Point mutations in a nanobody designed against a DUF4258 protein

The target was a DUF4258 domain-containing protein from Hyphomicrobiales.

Target sequence: MSNIIPMKAPQPKKLSRQEFKNHVLKLLETGQVKVTAHLRRDHPERAISFRQIEMCLEKGTVQTDPFLNAYGNWQGEIYRHMAGQELIVVAALEWEEQVIVITAFEP

Starting nanobody (VHH), numbered sequentially: QVQLQESGGGLVQAGGSLRLSCAASGSSLSYYLLTWYRQAPGKQREWVATMASDGIAYYASSVEGRFTLSRDNAKNTVYLQMNSLKPEDTAVYYCNLMRDFKMYWGQGTQVTVSS

Backbone model:
């Protein structure tokens, strides 16, 4: 068996909500998630934790049709409702590199 | 304590433009994730645009190409330039600053786009 990793698949020109979610899950599984500096610190008084963001990425539903943003990355919004709390995570895919968490908010 | 004041809303005909401003006091904008949200009566809050401190901006698909987010650090003010306005852009627009998931909100400014 070859130890050489095949080249990454090219970025598709169309991406369904389920395909977007599948790629988010693949990257989340290997810890390939980038947050802005504003989202990195744990703070006991904040309303939304990084764990809540991770759970939304993992178990949430893609709410909008993904689209290619101005940077050439597939972008979407993932929604989760749990225990009386609603959360939306706005995310983009650097194709097969990482999930970029743009922001998160309670709608 | 950070305080935010939105301005620049109003009544405009479809196809027109408005520039919203959000002036911050009590801290530098450069420490925060800068976001505009909007909310129409009876609807959920909708994300419009976000800018990180490094100046990289992201837009909702419904506004990309029509709206532009910018920042003037010397005036400690965020701007949302809204072009090619449509009736579905009618909402109260809220400026938001976030750091470590602590959010500060302005009071909102009404934008009404008539057909």
């Amino acid at each position: 068996m070859s130890n050489i990793i095949p080249m990454k698949a090219p970025q598709p020109k169309k991406l369904s909500r389920q395909e977007f979610k599948n790629h988010v899950l693949k990257l989340l599984e290997t810890g390939q998630v980038k947050v802005t500096a504003h989202l990195r610190r744990d703070h006991p008084e904040r309303a939304i934790s990084f764990r809540q963001i991770e759970m939304c990425l993992e178990k949430g539903t893609v709410q909008t049709d993904p689209f290619l943003n101005a940077y050439g990355n597939w972008q979407g919004e993932i929604y989760r409702h749990m225990a009386g709390q609603e959360l939306i995570v706005v995310a983009a895919l650097e194709w097969e590199e990482q999930v970029i968490v743009i922001t998160a908010f309670e709608p | 304590q950070v305080q935010l004041q939105e301005s620049g809303g109003g009544l405009v005909q479809a196809g027109g433009s408005l520039r919203l401003s959000c002036a911050a006091s009590g801290s530098s904008l450069s420490y925060y994730l800068l976001t505009w949200y909007r909310q129409a009566p009876g609807k959920q809050r909708e994300w419009v645009a976000t800018m990180a401190s490094d100046g990289i901006a992201y837009y909702a698909s419904s506004v990309e190409g029509r709206f532009t987010l910018s920042r003037d650090n010397a005036k400690n003010t965020v701007y949302l330039q809204m072009n090619s306005l449509k009736p579905e852009d009618t909402a109260v627009y809220y400026c938001n600053l976030m750091r470590d998931f602590k959010m500060y909100w302005g009071q909102g400014t009404q934008v009404t786009v008539s057909s």

All structures, and every gain, loss or lack of change in binding, were estimated by computation rather than measured.

The first variant, T50->I in the nanobody's CDR2, ranked far worse than the starting design, which remained the baseline. T50 had rested against I102 on a target strand, whereas the variant could not be placed reliably on the target. Isoleucine is larger than threonine and lacks its hydroxyl, so either crowding or lost polarity may have been responsible.

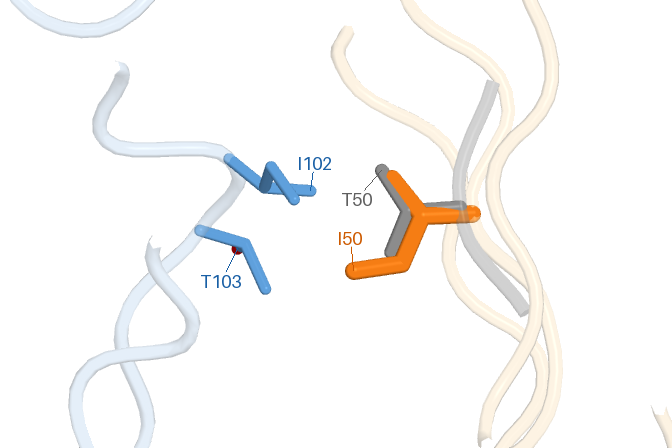
T50->I, overlaid on the earlier pose near target I102 and T103, with the old side chain gray, the new one orange and target residues blue. Only one of the repeated predictions is pictured each time, with dashes for its possible hydrogen bonds; the text follows the consensus of the predictions, so the two can differ.

S53->A, also in CDR2, was predicted to boost binding and became the baseline. The serine had formed a hydrogen bond to H38 in a target helix, while alanine made no consistent target contact. That bond appeared dispensable, although the contacts did not explain the gain.

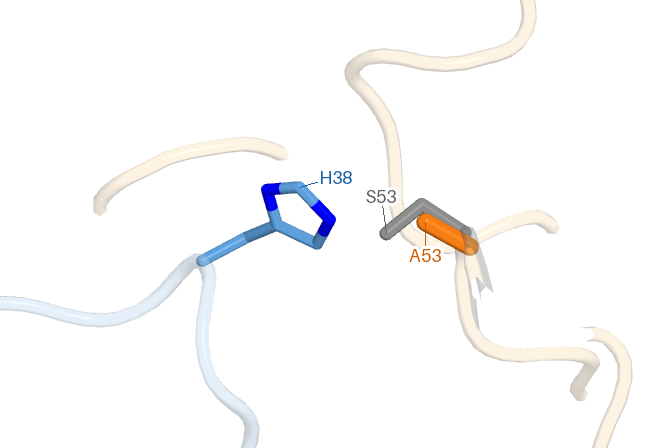
S53->A beside target H38.

With T50->R, the modelled interaction became much weaker. The contact with target I102 gave way to an uncertain binding arrangement. Since a hydrophobic and a charged replacement had both fared badly, limited room seemed a plausible common cause, and T50 was retained.

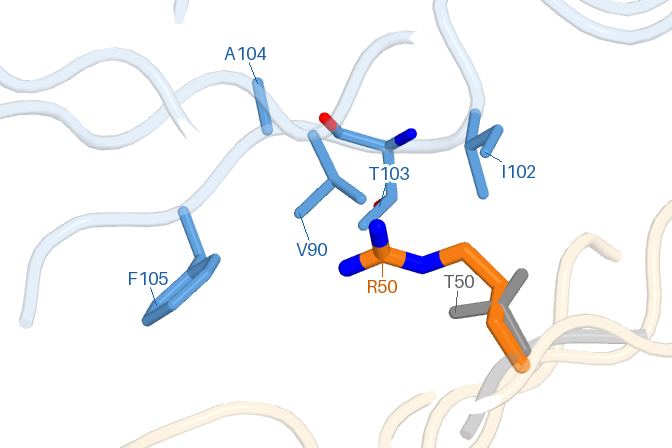
T50->R, overlaid on the earlier pose near target V90, I102 and F105.

D100->K in CDR3 ranked far below the baseline and was dropped. D100 had shared a backbone hydrogen bond with target H38, but the variant yielded no dependable complex. Lysine offers the same backbone groups, which suggested that its length or reversed charge was the difficulty.

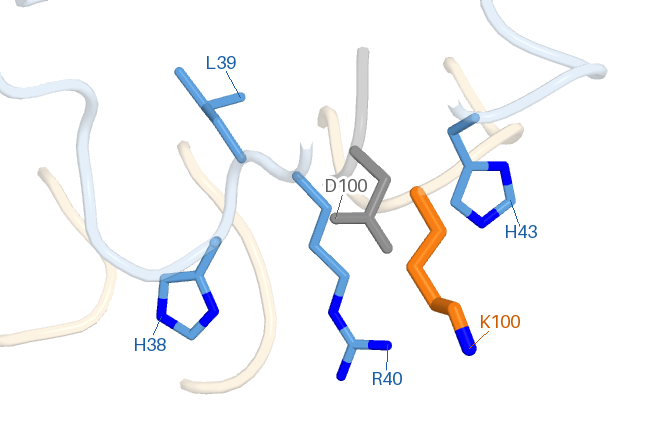
D100->K, overlaid on the earlier pose near target H38, L39, R40 and H43.

F101->G in CDR3 strengthened the modelled interaction and was carried forward with S53->A. Phenylalanine had lain against target L39, R46, I48 and I53, with a backbone hydrogen bond to target A47. Glycine instead bonded to the backbone of target H38, while binder D100 lost its bond to that backbone. Binder M98 gained contacts with target H38 and L39, and binder L33 exchanged target T36 for L39. A small, flexible residue may have let CDR3 settle around the helix, outweighing the lost aromatic packing.

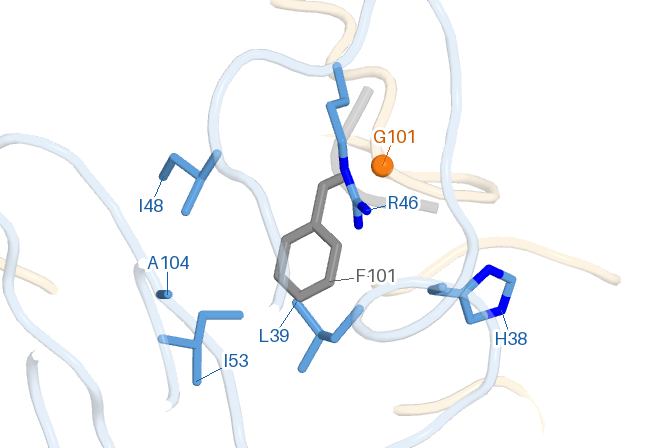
F101->G among target H38, L39, R46, I48 and I53.

G101->E was predicted to diminish binding, so glycine stayed. In place of the backbone bond to target H38, glutamate made contact and a salt bridge with target R46. However, binder D100 lost its packing and salt bridge with target R41, and binder K102 lost contact with target H43. The new charge pair apparently did not compensate for disturbing its neighbours.

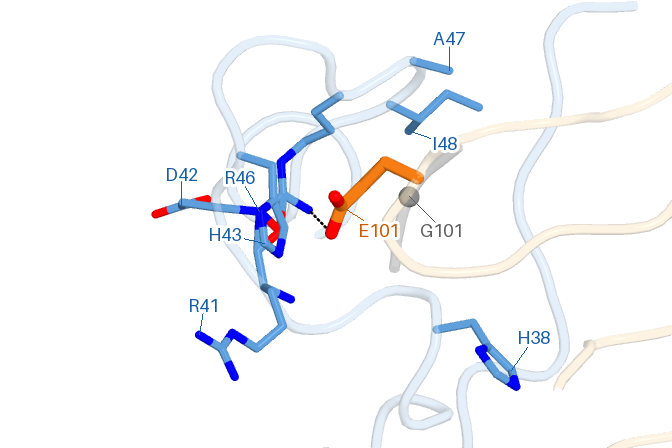
G101->E with target H38, R41, H43 and R46.

D100->K, tested again now that the baseline carried G101, ranked far worse and was discarded. In this background, the aspartate had bonded through its backbone to target H38 and lain against target R41, forming a salt bridge. No reliable placement emerged with lysine, plausibly because it would bring a positive charge next to that arginine.

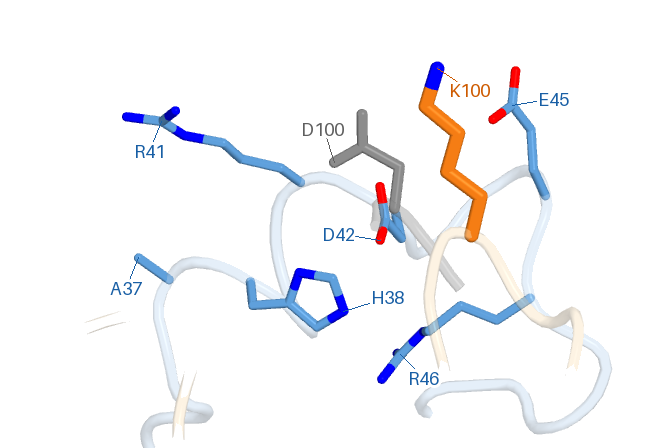
D100->K with target H38, R41 and D42.

R99->Q in CDR3 left predicted binding essentially unchanged and was not adopted. Arginine had leaned on target H38, which glutamine only grazed. Binder L33 gained contact with target T103, and binder G101 gained a backbone bond to target I48. Meanwhile, binder M98 lost contact with target H38, and binder D100 lost its salt bridge to target R41. These changes may have roughly cancelled.

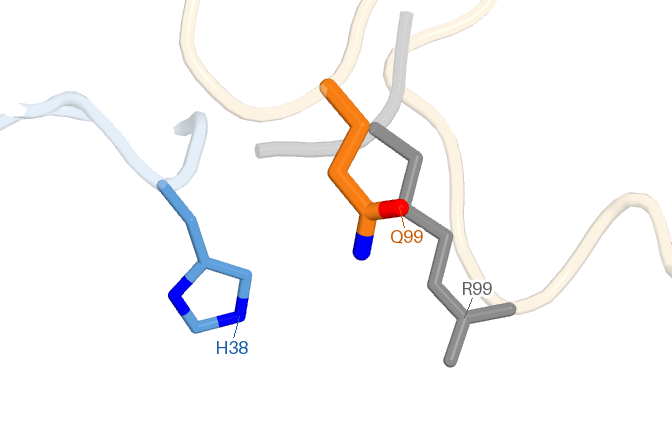
R99->Q beside target H38.

A large drop in predicted binding followed L33->F in CDR1, and leucine was kept. It had touched target H38 and L39, whereas phenylalanine met T36 and H38. In CDR3, binder D100 lost its packing and salt bridge with target R41, and binder K102 parted from target H43. The bulkier ring may have fitted poorly against the helix and displaced CDR3 as well.

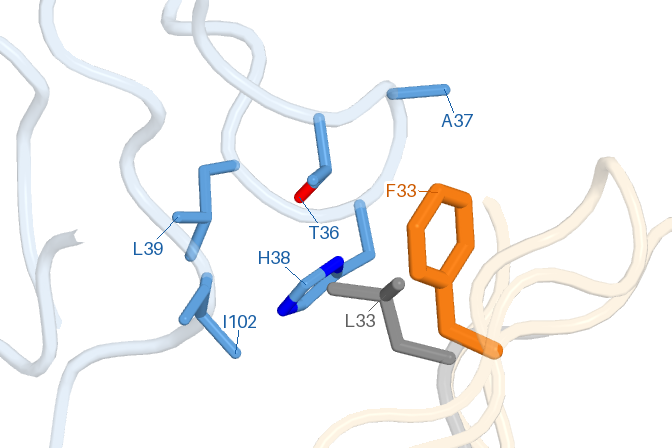
L33->F with target T36, H38 and L39.

The R99->E variant ranked worse and was set aside. Like glutamine, glutamate kept little of arginine's contact with target H38. This time, binder D100 lost its packing against target R41 as well as the salt bridge, and binder K102 lost contact with target H43. Because the similarly sized glutamine had been tolerated, the negative charge was the likelier cause.

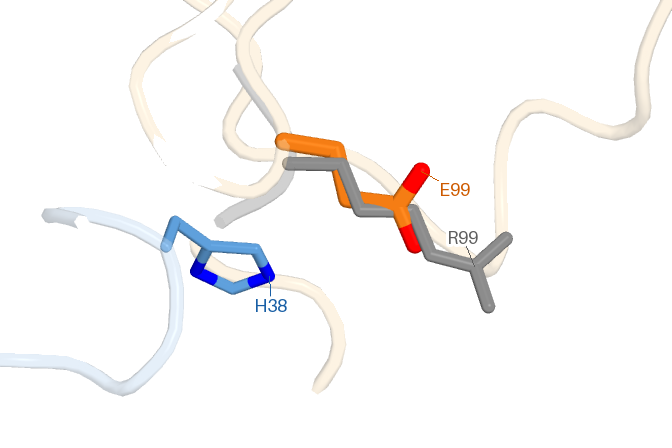
R99->E beside target H38.

D100->G was predicted to diminish binding sharply and was not retained. Glycine still made a backbone hydrogen bond to target H38, but the packing and salt bridge with target R41 disappeared, as did binder M98's contact with target H38. Together with the lysine variants, this suggested that the aspartate side chain itself mattered, perhaps by engaging R41 and steadying the loop.

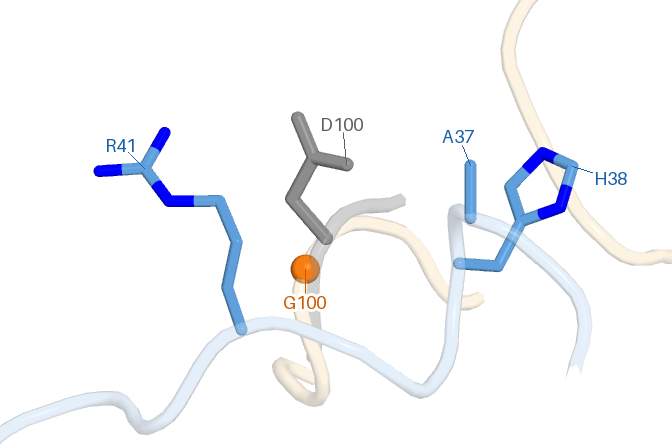
D100->G with target A37, H38 and R41.

Y58->L in CDR2 made the modelled interaction much weaker, leaving the baseline as it was. The tyrosine had contacted both Y71 in a target loop and I102 on a target strand, while the variant had no well-defined binding position. Leucine is hydrophobic but may lack the reach and flat surface needed to span those residues.

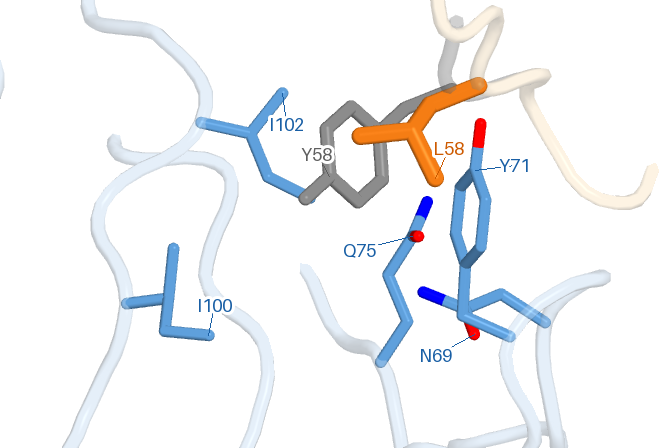
Y58->L with target N69, Y71, Q75 and I102.

The neighbouring mutation A57->V ranked better and joined S53->A and F101->G in the baseline. Both alanine and valine bonded through the backbone to target Y71, and the contact changes lay elsewhere. Binder L33 gained contact with target T103, while binder D100 and G101 gained bonds to the backbones of target H38 and A47, respectively. Binder M98 lost contact with target H38, and binder D100 lost its salt bridge to target R41 but still rested against it. Valine favors extended backbones and may have steadied CDR2, subtly adjusting how the nanobody sat.

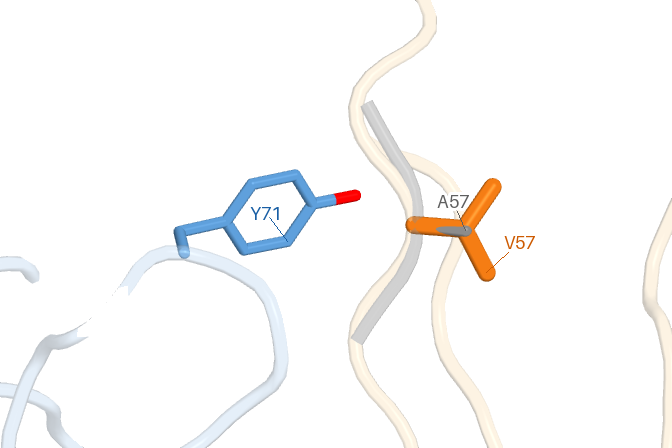
A57->V beside target Y71.

Against this baseline, Y58->R ranked far worse and was rejected. Tyrosine's contacts with target Y71 and I102 gave way to a complex that could not be modelled with confidence. Arginine has ample reach, but its flexible, charged side chain was probably a poor substitute for an aromatic ring on this largely nonpolar patch.

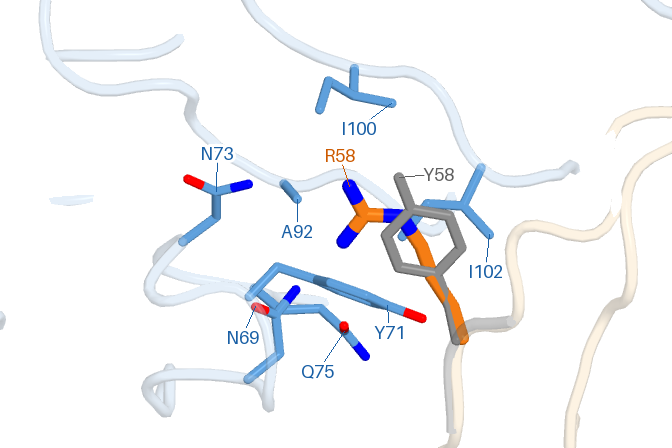
Y58->R, overlaid on the earlier pose near target Y71, Q75 and I102.

For G101->I, the modelled interaction was much weaker, and glycine again stayed. Its backbone bonds to target H38 and A47 were lost, isoleucine only brushed target H43, and binder D100 no longer lay against target R41. Glycine had now outranked aromatic, acidic and branched residues, consistent with a need for small size or backbone freedom here.

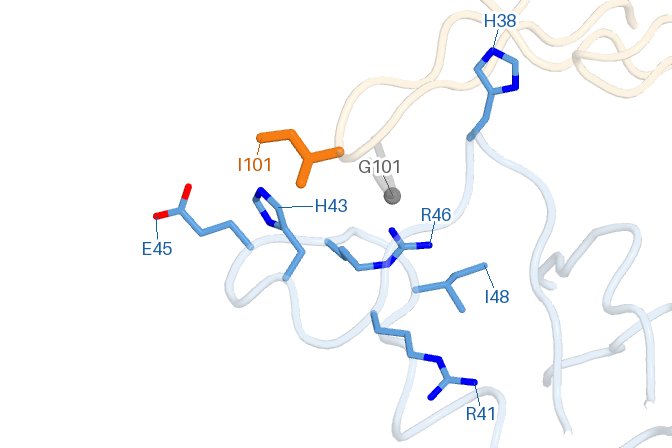
G101->I with target H38, R41, H43 and R46.

Y58->P was predicted to diminish binding greatly and was not kept. It removed the ring that had spanned target Y71 and I102, and no trustworthy binding arrangement was found. Loss of that ring was common to all the replacements here, and proline may also have distorted the backbone.

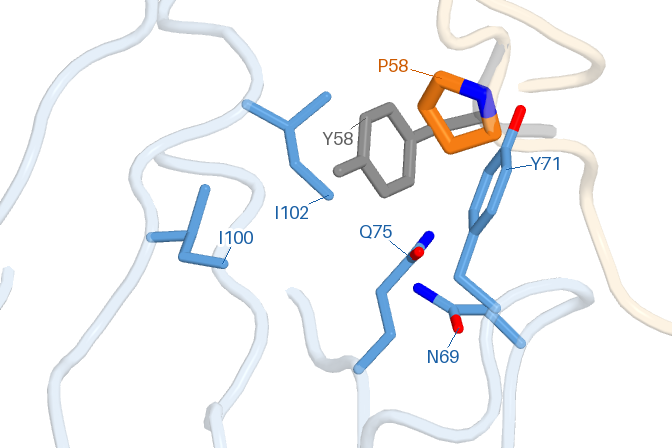
Y58->P with target N69, Y71, Q75 and I102.

The best design overall was S53->A/A57->V/F101->G. It ranked far better than the starting nanobody, and its interface was predicted with confidence.

Final sequence: QVQLQESGGGLVQAGGSLRLSCAASGSSLSYYLLTWYRQAPGKQREWVATMAADGIVYYASSVEGRFTLSRDNAKNTVYLQMNSLKPEDTAVYYCNLMRDGKMYWGQGTQVTVSS

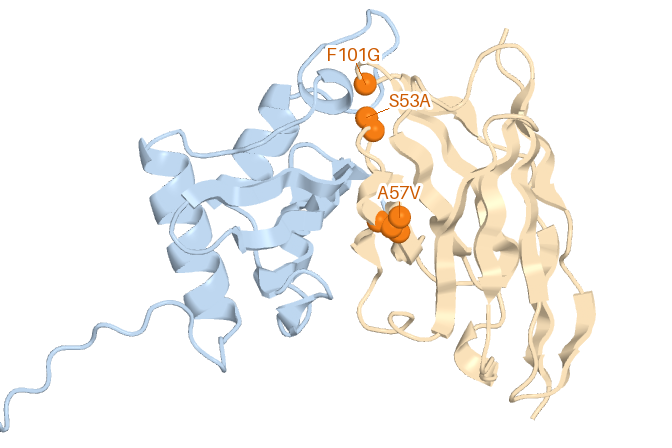
The final complex, with the target pale blue, the binder pale orange and the side chains that differ from the start as orange spheres.

Taken together, the predictions favored a binder that covered the target's strands while fitting CDR3 against the H38 helix and the adjoining loop. On the strand side, they preferred a compact threonine at binder position 50 against target I102, an aromatic tyrosine at 58 across target Y71 and I102, and valine over alanine at 57. Binder Y37, W47 and M103 covered target F105, and binder Q44, R45, Y59 and E64 supplied hydrogen bonds, although none of these positions was varied.

Near the helix, the predictions favored leucine at binder position 33, alanine at 53, aspartate at 100 beside target R41, and glycine at 101, with CDR3 bonding to the target backbone. They argued against larger residues at 33 and 50, loss of the ring at 58, a negative charge at 99, lysine or glycine at 100, and bulky side chains at 101. Preserving the fit of the whole loop, including binder D100's packing against target R41, appeared to matter more than any single salt bridge.